# A minibinder on the surface of YiaD

The surface we are looking at is a patch of helices and an adjoining loop, where aromatic and small nonpolar side chains lie among charged ones. It belongs to the putative lipoprotein YiaD of Legionella clemsonensis, and a three-helix minibinder of 71 residues covers it.

Here is the target: MAAAGGPVLAGTAVGAVMGAGVGAQKDSKRALIRQIQQHEIQYIQYGDTVTFVIPTDRYFLFNSPRLNELCFPGLALLIKLLKTFPPCCPIYIAGFTNDVGSRYHKNKLTQAQAEAMLTFLWANDIPAQRLNAEGYGDKHPVSDNKLVHGSAQNRRLEIQVFYSCAAQASQPVPYVGYIK

And here is our starting binder: DEKKDLEEFKKELKKVAKELEESKEKKEVAANGESHLKFFLDELKEGYEDNPEFKKLKKEFEKLRKKIYSR

Backbone model:
């Protein structure tokens, strides 16, 4: 039973023979992806790139880099999922907003929100060497700012990680703009 | 009143320092408060860079940051 056990991967007497197989790791990752989506974080994979899209209206206090502590459970799931990626993989955090306000304010706010997320990940034991944060202001909108729902979709953080990260710990990965 | 902004920053600084003491096991709470204060301080810098009280509060904030990142 121990080696042939189904999804009994935790808290059982047979856990010692339930080694971490590729199948078990893949099922655990898929479960985390489903859970994170229930917390309004999108998971988008294109080739080797995975992008998490985090709505800043929900995850930050209004017009602030202060994280909403009521959303820490969703961030805990995000961190758990990020930790399933190879530890050599850099993590890129990009801040974006809508087209309202001065360019100066938008750039400062998006940079501060990206840095706040970086610091939160570091506080949860993700090494600082992996973490990169950049604010982009209102650049790269993904929806029409003239629409209320479109403007809300543009107010976001994007966190990008890569499956192929050999010799890339010191190489930034530019924002590729594939999310529209 | 321009001094109102510095009094508000001082109030928030004390709040975060208190949160740090109450949340020693929750590094993320302290980090979140620090991120707010850093942003607030950067906004004040443009109007108060040479103000003596601003300089004092900046030093107090930097001391708090060192406490947070040493945890």
């Amino acid at each position: 039973m121990a080696a042939a056990g189904g999804p009994v991967l935790a808290g059982t007497a047979v856990g010692a023979v339930m080694g971490a197989g590729v199948g078990a790791q893949k099922d655990s990752k898929r479960a985390l992806i489903r859970q994170i989506q229930q917390h309004e974080i999108q998971y988008i994979q294109y080739g080797d790139t995975v992008t998490f899209v985090i709505p800043t209206d929900r995850y930050f206090l209004f017009n602030s880099p202060r994280l909403n502590e009521l959303c820490f459970p969703g961030l805990a799931l995000l961190i758990k999922l990020l930790k399933t990626f190879p530890p050599c993989c850099p993590i890129y955090i990009a801040g974006f907003t809508n087209d309202v306000g001065s360019r100066y304010h938008k750039n400062k706010l998006t940079q501060a929100q990206a840095e706040a997320m970086l610091t939160f990940l570091w506080a949860n034991d993700i090494p600082a060497q992996r973490l990169n944060a950049e604010g982009y202001g209102d650049k790269h909108p993904v929806s029409d700012n003239k629409l209320v729902h479109g403007s809300a979709q543009n107010r976001r953080l994007e966190i990008q990680v890569f499956y192929s990260c050999a010799a890339q710990a010191s190489q930034p990965v530019p924002y590729v703009g594939y999310i529209k | 009143d321009e001094k109102k902004d510095l009094e508000e920053f001082k109030k928030e600084l004390k709040k975060v320092a208190k949160e740090l003491e109450e949340s020693k096991e929750k590094k993320e709470v302290a980090a979140n408060g620090e991120s707010h204060l850093k942003f607030f301080l950067d906004e004040l810098k443009e109007g108060y860079e040479d103000n003596p009280e601003f300089k004092k509060l900046k030093k107090e904030f930097e001391k708090l940051r060192k406490k947070i990142y040493s945890r």

Every structure and outcome here is computed by a model, so take them as plausible but unmeasured.

At the start, the binder's second helix makes most of the contacts. Its N32 hydrogen-bonds to the backbone of target L67, its K38 pairs with target E115, and its F39 rests on target P65, K108, L109 and A112. The first helix passes target R66, and the third reaches target W122. All edits are to the binder, and we compare each mutant with the running best.

## V16->T and E28->P

Where V16->T and E28->P are made, predicted affinity climbs sharply. E28, in the second helix, lies against target F72 and F120 and hydrogen-bonds to N124; proline settles onto target F120, A123 and N124. A compact, uncharged ring may suit this largely nonpolar spot, though we cannot separate it from the edit at 16, where neither residue makes steady contact. Binder I68 also gains target W122, while binder E19 and E46 lose their bonds to target R66 and Y104. We carry both edits forward.

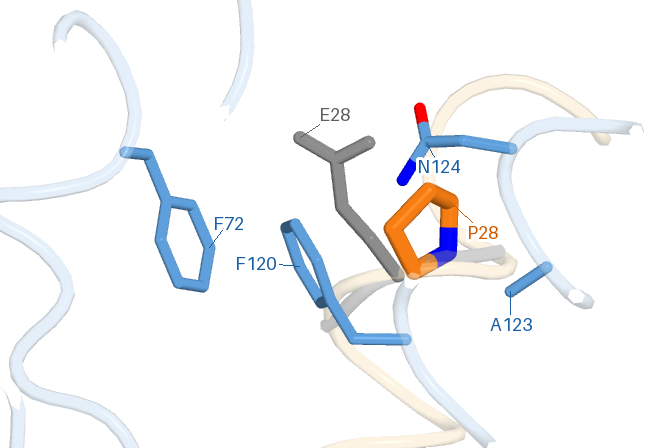
E28->P, with the old side chain gray, the new one orange, and target F72, F120, A123 and N124 blue. In every panel, a dashed line is a polar contact in that particular model; the text counts only contacts that most of the models share.

## K10->R and Y69->R

Relative to the running best, K10->R with Y69->R seems, in the model, to favor complex formation. Position 10 has no lasting contact either way. In the third helix, tyrosine covers target T119 and W122, whereas arginine keeps only W122. Arginine can stack well on tryptophan, but either edit could be responsible. Both join the running best.

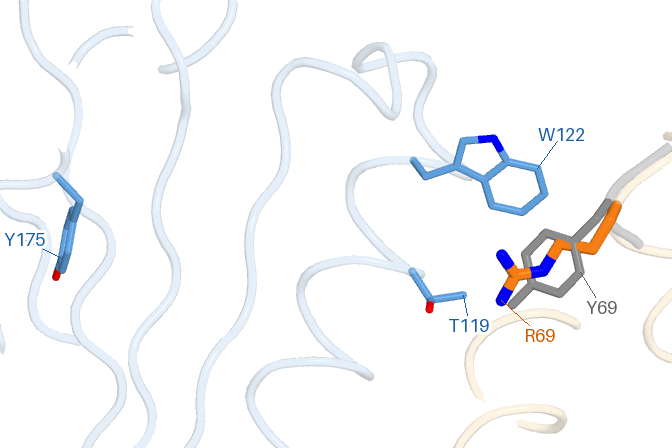
Y69->R beside target T119, W122 and Y175.

## E43->Y and R69->L

Should E43->Y and R69->L be adopted, we expect the target to be held far more weakly. Binder E43 grazes target K108, and tyrosine gives that up; leucine still meets target W122. Lost charges may matter, but the contacts hardly explain so large a drop.

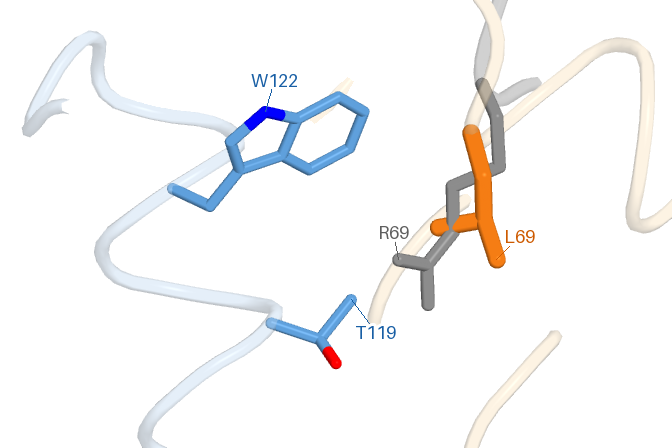
R69->L beside target T119 and W122.

## E12->K and D42->S

For the E12->K and D42->S mutant, computed binding is far weaker than that of the running best. There, first-helix E12 forms a salt bridge with target R66, and binder D42 brushes target K108. The mutant cannot be placed reliably, perhaps because both basic residues lose an acidic neighbor and one now faces a lysine.

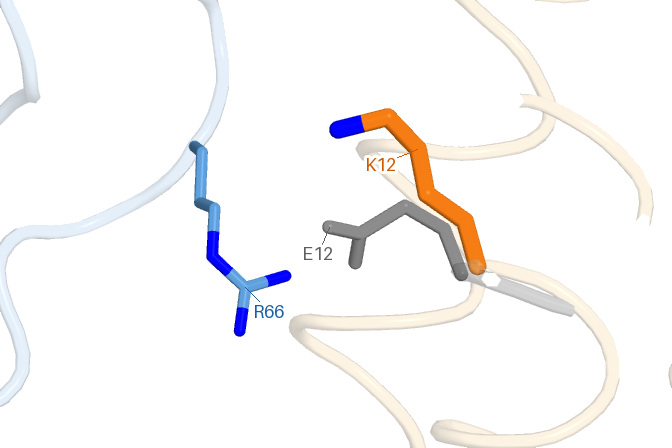
E12->K near target R66.

## H36->N and R71->Q

With H36->N and R71->Q in place, modelled affinity slips. Asparagine, like histidine, leans on target R66, and the binder's terminal residue stays unengaged. However, binder E12 loses its bridge to R66, and binder P28 loses target N124, so the cost may be indirect.

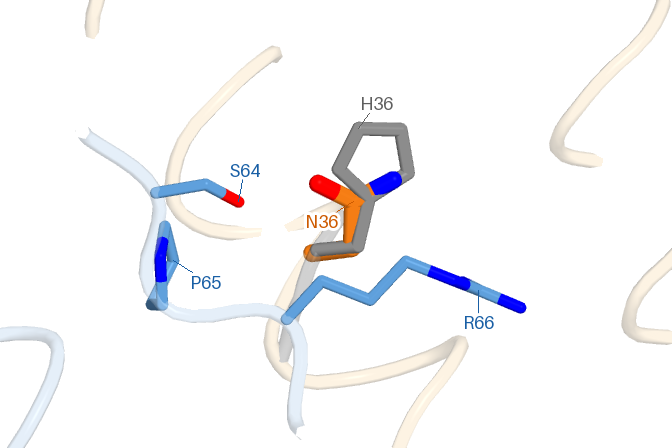
H36->N beside target S64, P65 and R66.

## D42->E and R71->Q

Against the running best, D42->E with R71->Q is predicted to leave complex formation about unchanged. The longer acid keeps both the charge and the faint contact with target K108, and position 71 remains free. That hints, without proof, that H36->N was the costlier edit a moment ago. We keep neither change.

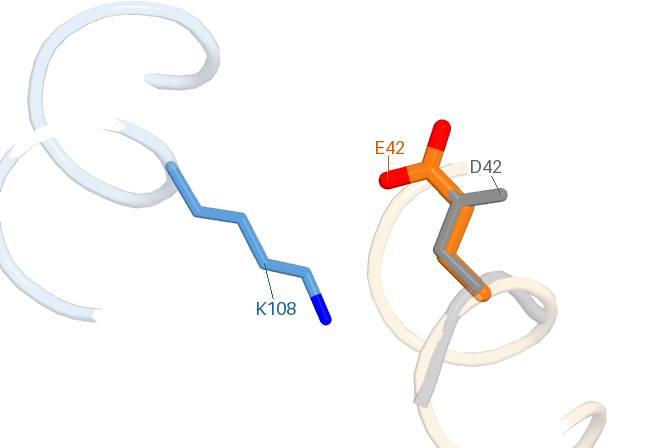
D42->E near target K108.

## G47->K and R65->E

Should we adopt G47->K and R65->E, the model has the target held about equally tightly. These positions, in the second and third helices, make no stable contact before or after. Binder E46 gains a salt bridge to target K108, with no evident net benefit, and the running best stands.

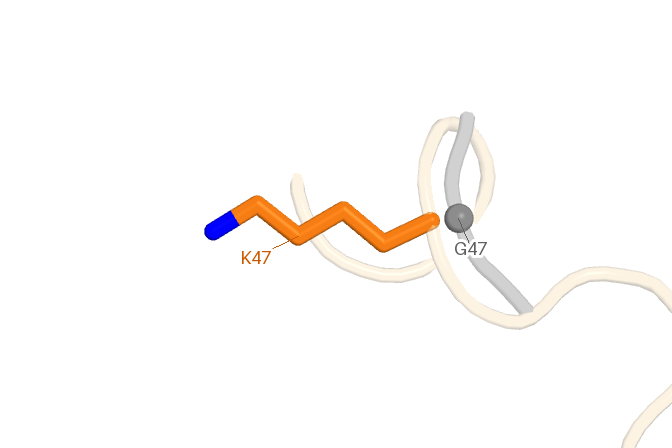
G47->K, with no target residue close enough to draw.

## S23->G and R65->E

Now we assess S23->G with R65->E, and predicted binding is far weaker than that of the running best. Neither original residue holds the target, yet the mutant has no dependable placement. Since R65->E was tolerated in another pairing, we might suspect that glycine loosens the loop between the binder's first two helices.

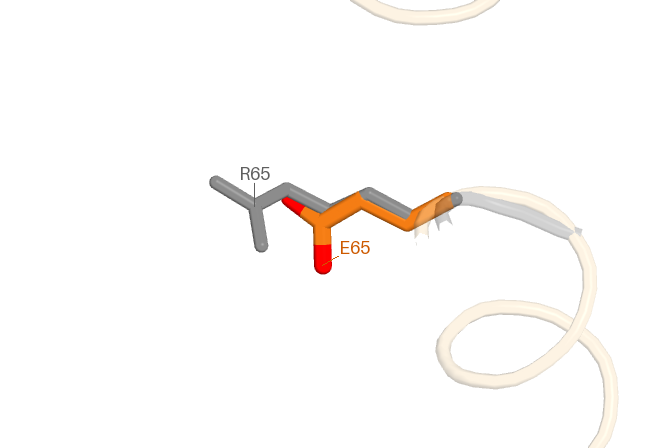
R65->E, with the mutant laid onto the earlier pose and no target residue in range.

## N32->D and R69->K

Where N32->D and R69->K are made, expected affinity plunges. Binder N32 bonds to the backbone of target L67 and nestles against L67 and F72, while binder R69 lies on target W122. The mutant's position is uncertain. Aspartate lacks asparagine's side-chain hydrogen-bond donor and brings charge beside nonpolar groups, a plausible cost, though lysine may contribute.

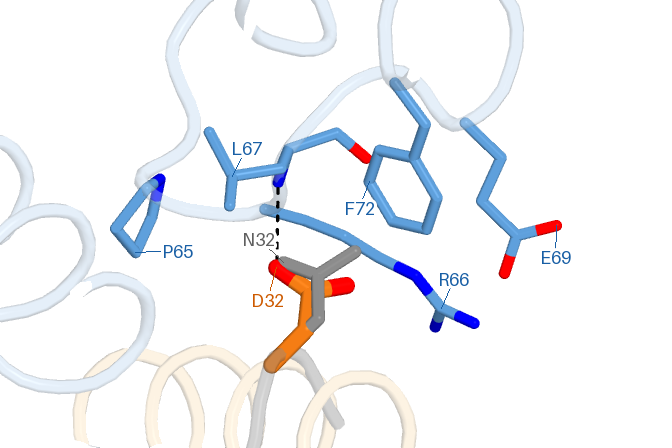
N32->D among target P65, R66, L67, E69 and F72.

## K27->W and A31->L

Relative to the running best, K27->W with A31->L is computed to strongly disfavor complex formation. Binder K27 lies along target W122 and A123, and binder A31 just reaches target T119 and A123. No clear binding mode emerges afterward; perhaps the added bulk crowds this part of the second helix.

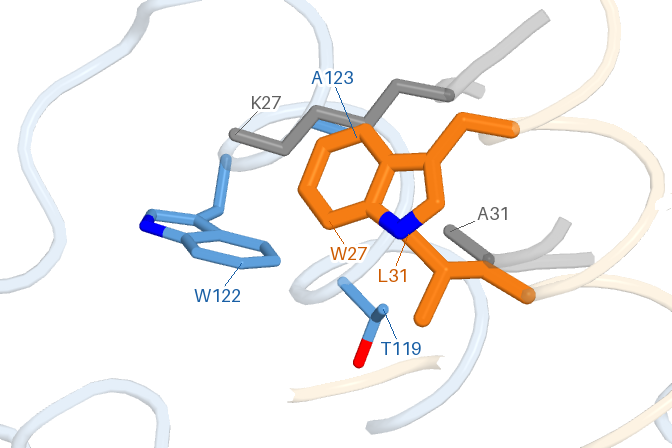
A31->L and K27->W beside target T119, W122 and A123.

## P28->I and F39->G

Should P28->I and F39->G be adopted, the predicted hold on the target is much weaker. The proline that meets target F120, A123 and N124 is replaced, and the ring spanning target P65, K108, L109 and A112 disappears. Either loss could explain why the model finds no convincing complex, and glycine may also destabilize the helix.

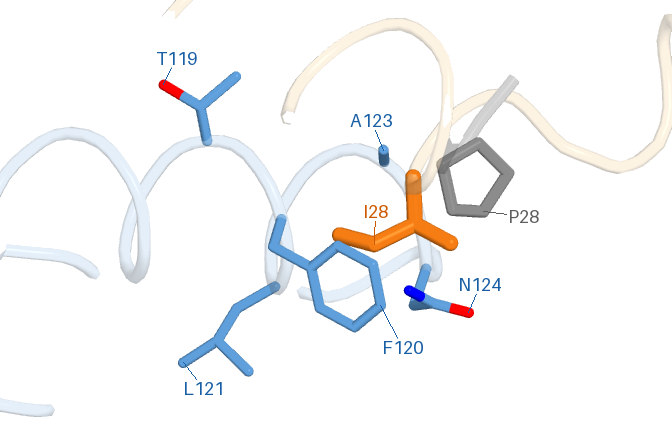
P28->I, laid onto the earlier pose, near target F120, A123 and N124.

## E34->A and R69->Y

Consider E34->A with R69->Y: its modelled binding is weaker than that of the running best. Position 34 has no steady partner in either form. Restoring tyrosine recovers target T119 alongside W122, but binder I68 loses W122. The direction agrees with our earlier move to arginine, although each comparison includes another edit.

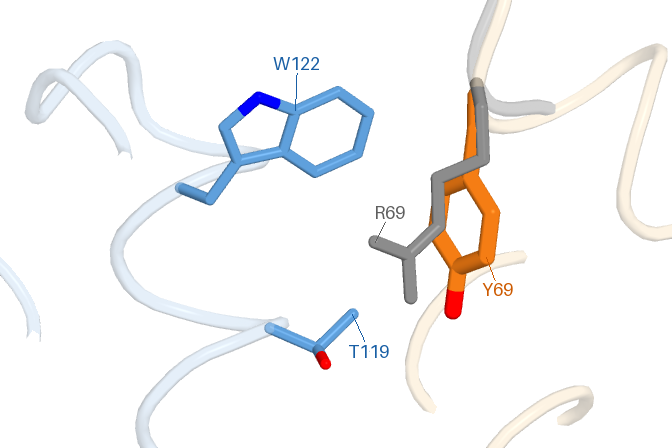
R69->Y beside target T119 and W122.

## N32->I and F39->W

When we make N32->I and F39->W, computed affinity falls steeply. Isoleucine touches target R66, L67, F72 and F120, and tryptophan keeps phenylalanine's partners. Binder V29 and A31 even settle onto target F72 and T119. But the hydrogen bond to the target's L67 backbone is gone. Broader packing may not repay that loss, or the larger ring may fit poorly.

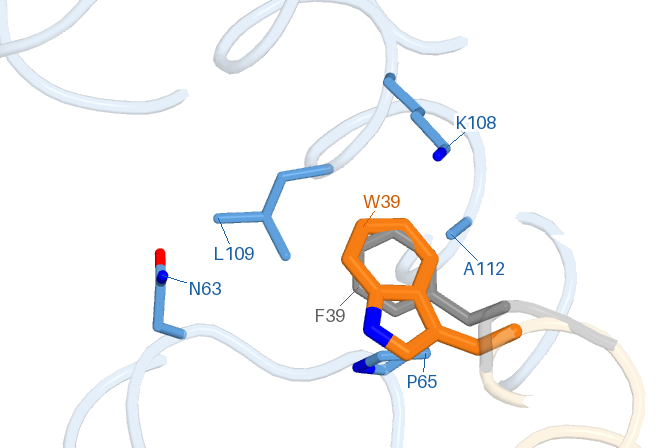
F39->W among target N63, P65, K108, L109 and A112.

## E46->R and R69->Y

Compared with the running best, E46->R with R69->Y is predicted to disfavor complex formation greatly. In the running best, binder E46 again hydrogen-bonds to target Y104; arginine finds no lasting partner. Tyrosine keeps target W122, but the binder shifts, and its E19 leaves the like-charged target E69. Any relief from that repulsion is apparently outweighed.

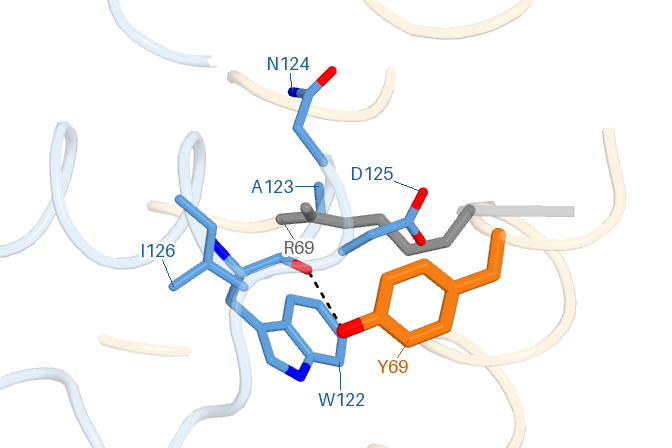
R69->Y, with the old binder laid onto the new pose, near target W122, A123, N124, D125 and I126.

## V29->E and D42->L

Should V29->E and D42->L go in, we expect a far looser hold on the target. Binder V29 skims target E69 and F72, and binder D42 skims target K108. The mutant has no trustworthy placement. Possibly the new acid repels E69, while leucine forfeits an attraction to K108.

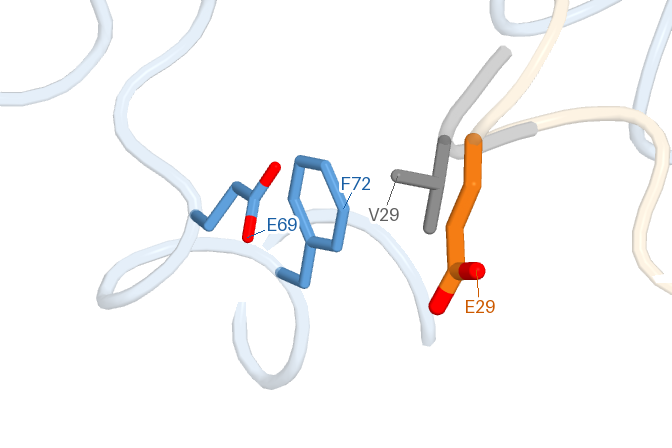
V29->E, laid onto the earlier pose, near target E69 and F72.

## E12->Y and E46->V

For E12->Y with E46->V, predicted binding falls far below that of the running best. These edits remove the acids that bond to target R66 and Y104, and the model cannot settle on an arrangement. Those polar links may help orient the binder.

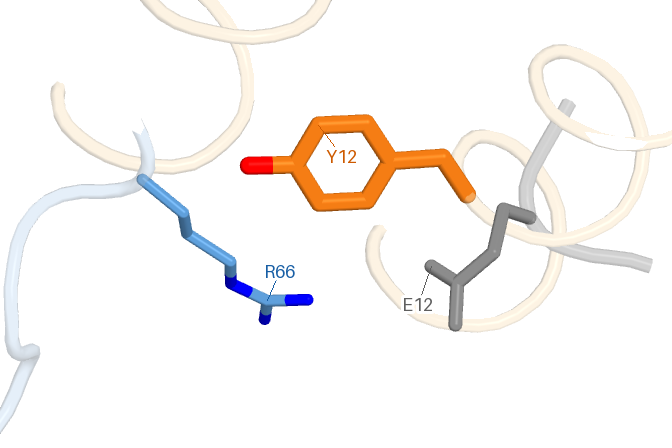
E12->Y near target R66.

## E43->D and R69->T

Where E43->D and R69->T are made, modelled affinity drops sharply. Aspartate turns a glancing contact with target K108 into a salt bridge, while the short threonine scarcely reaches target W122. One reading is that the new bridge cannot compensate for the lost packing; both replacements are also poorer helix formers.

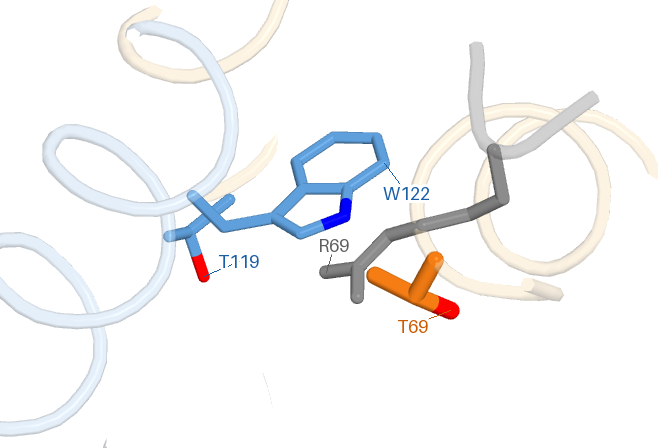
R69->T beside target T119 and W122.

## P28->D and S35->N

Relative to the running best, P28->D with S35->N seems, by computation, to heavily disfavor complex formation. Proline sits against target F120, A123 and N124, and serine against target A116. With the mutant's placement unresolved, we can only infer that charge at the first site, or bulk at the second, fits badly.

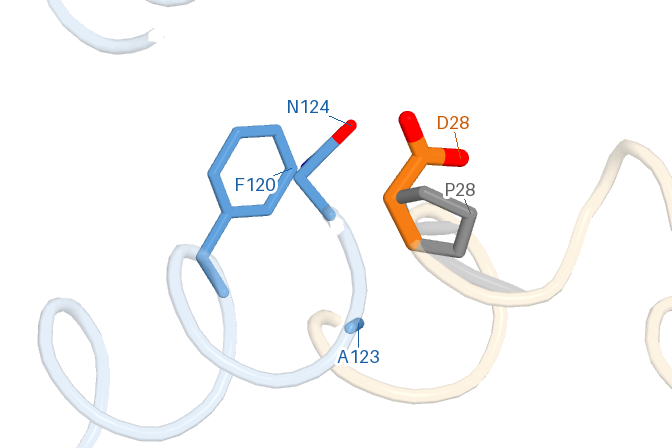
P28->D, laid onto the earlier pose, near target F120, A123 and N124.

## What this target wants

Our overall best carries K10->R, V16->T, E28->P and Y69->R, and is predicted to bind far better than the start.

Its sequence is: DEKKDLEEFRKELKKTAKELEESKEKKPVAANGESHLKFFLDELKEGYEDNPEFKKLKKEFEKLRKKIRSR

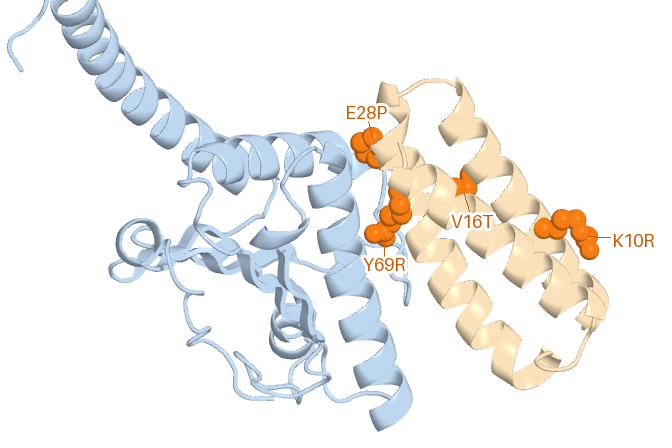
The final complex, with the target pale blue, the binder pale orange, and side chains that differ from the start as orange spheres.

Because the edits come in pairs, our lessons about single positions are inferences. The predictions favor a second helix with compact proline at 28, asparagine at 32 for the target's L67 backbone, phenylalanine at 39, and small residues at 31 and 35. Around these, they favor glutamates at 12 and 46 for target R66 and Y104, histidine at 36, and an acid at 42. Binder K38 pairs with target E115, though no mutant tests it. Target W122 is met by binder K27, I68 and R69, with arginine the best-faring choice at 69.

The predictions argue against acids at binder positions 28, 29 and 32, extra bulk along the second helix's contact face, and glycine at 23 or 39. They also warn us that more packing or an extra salt bridge need not make a better design.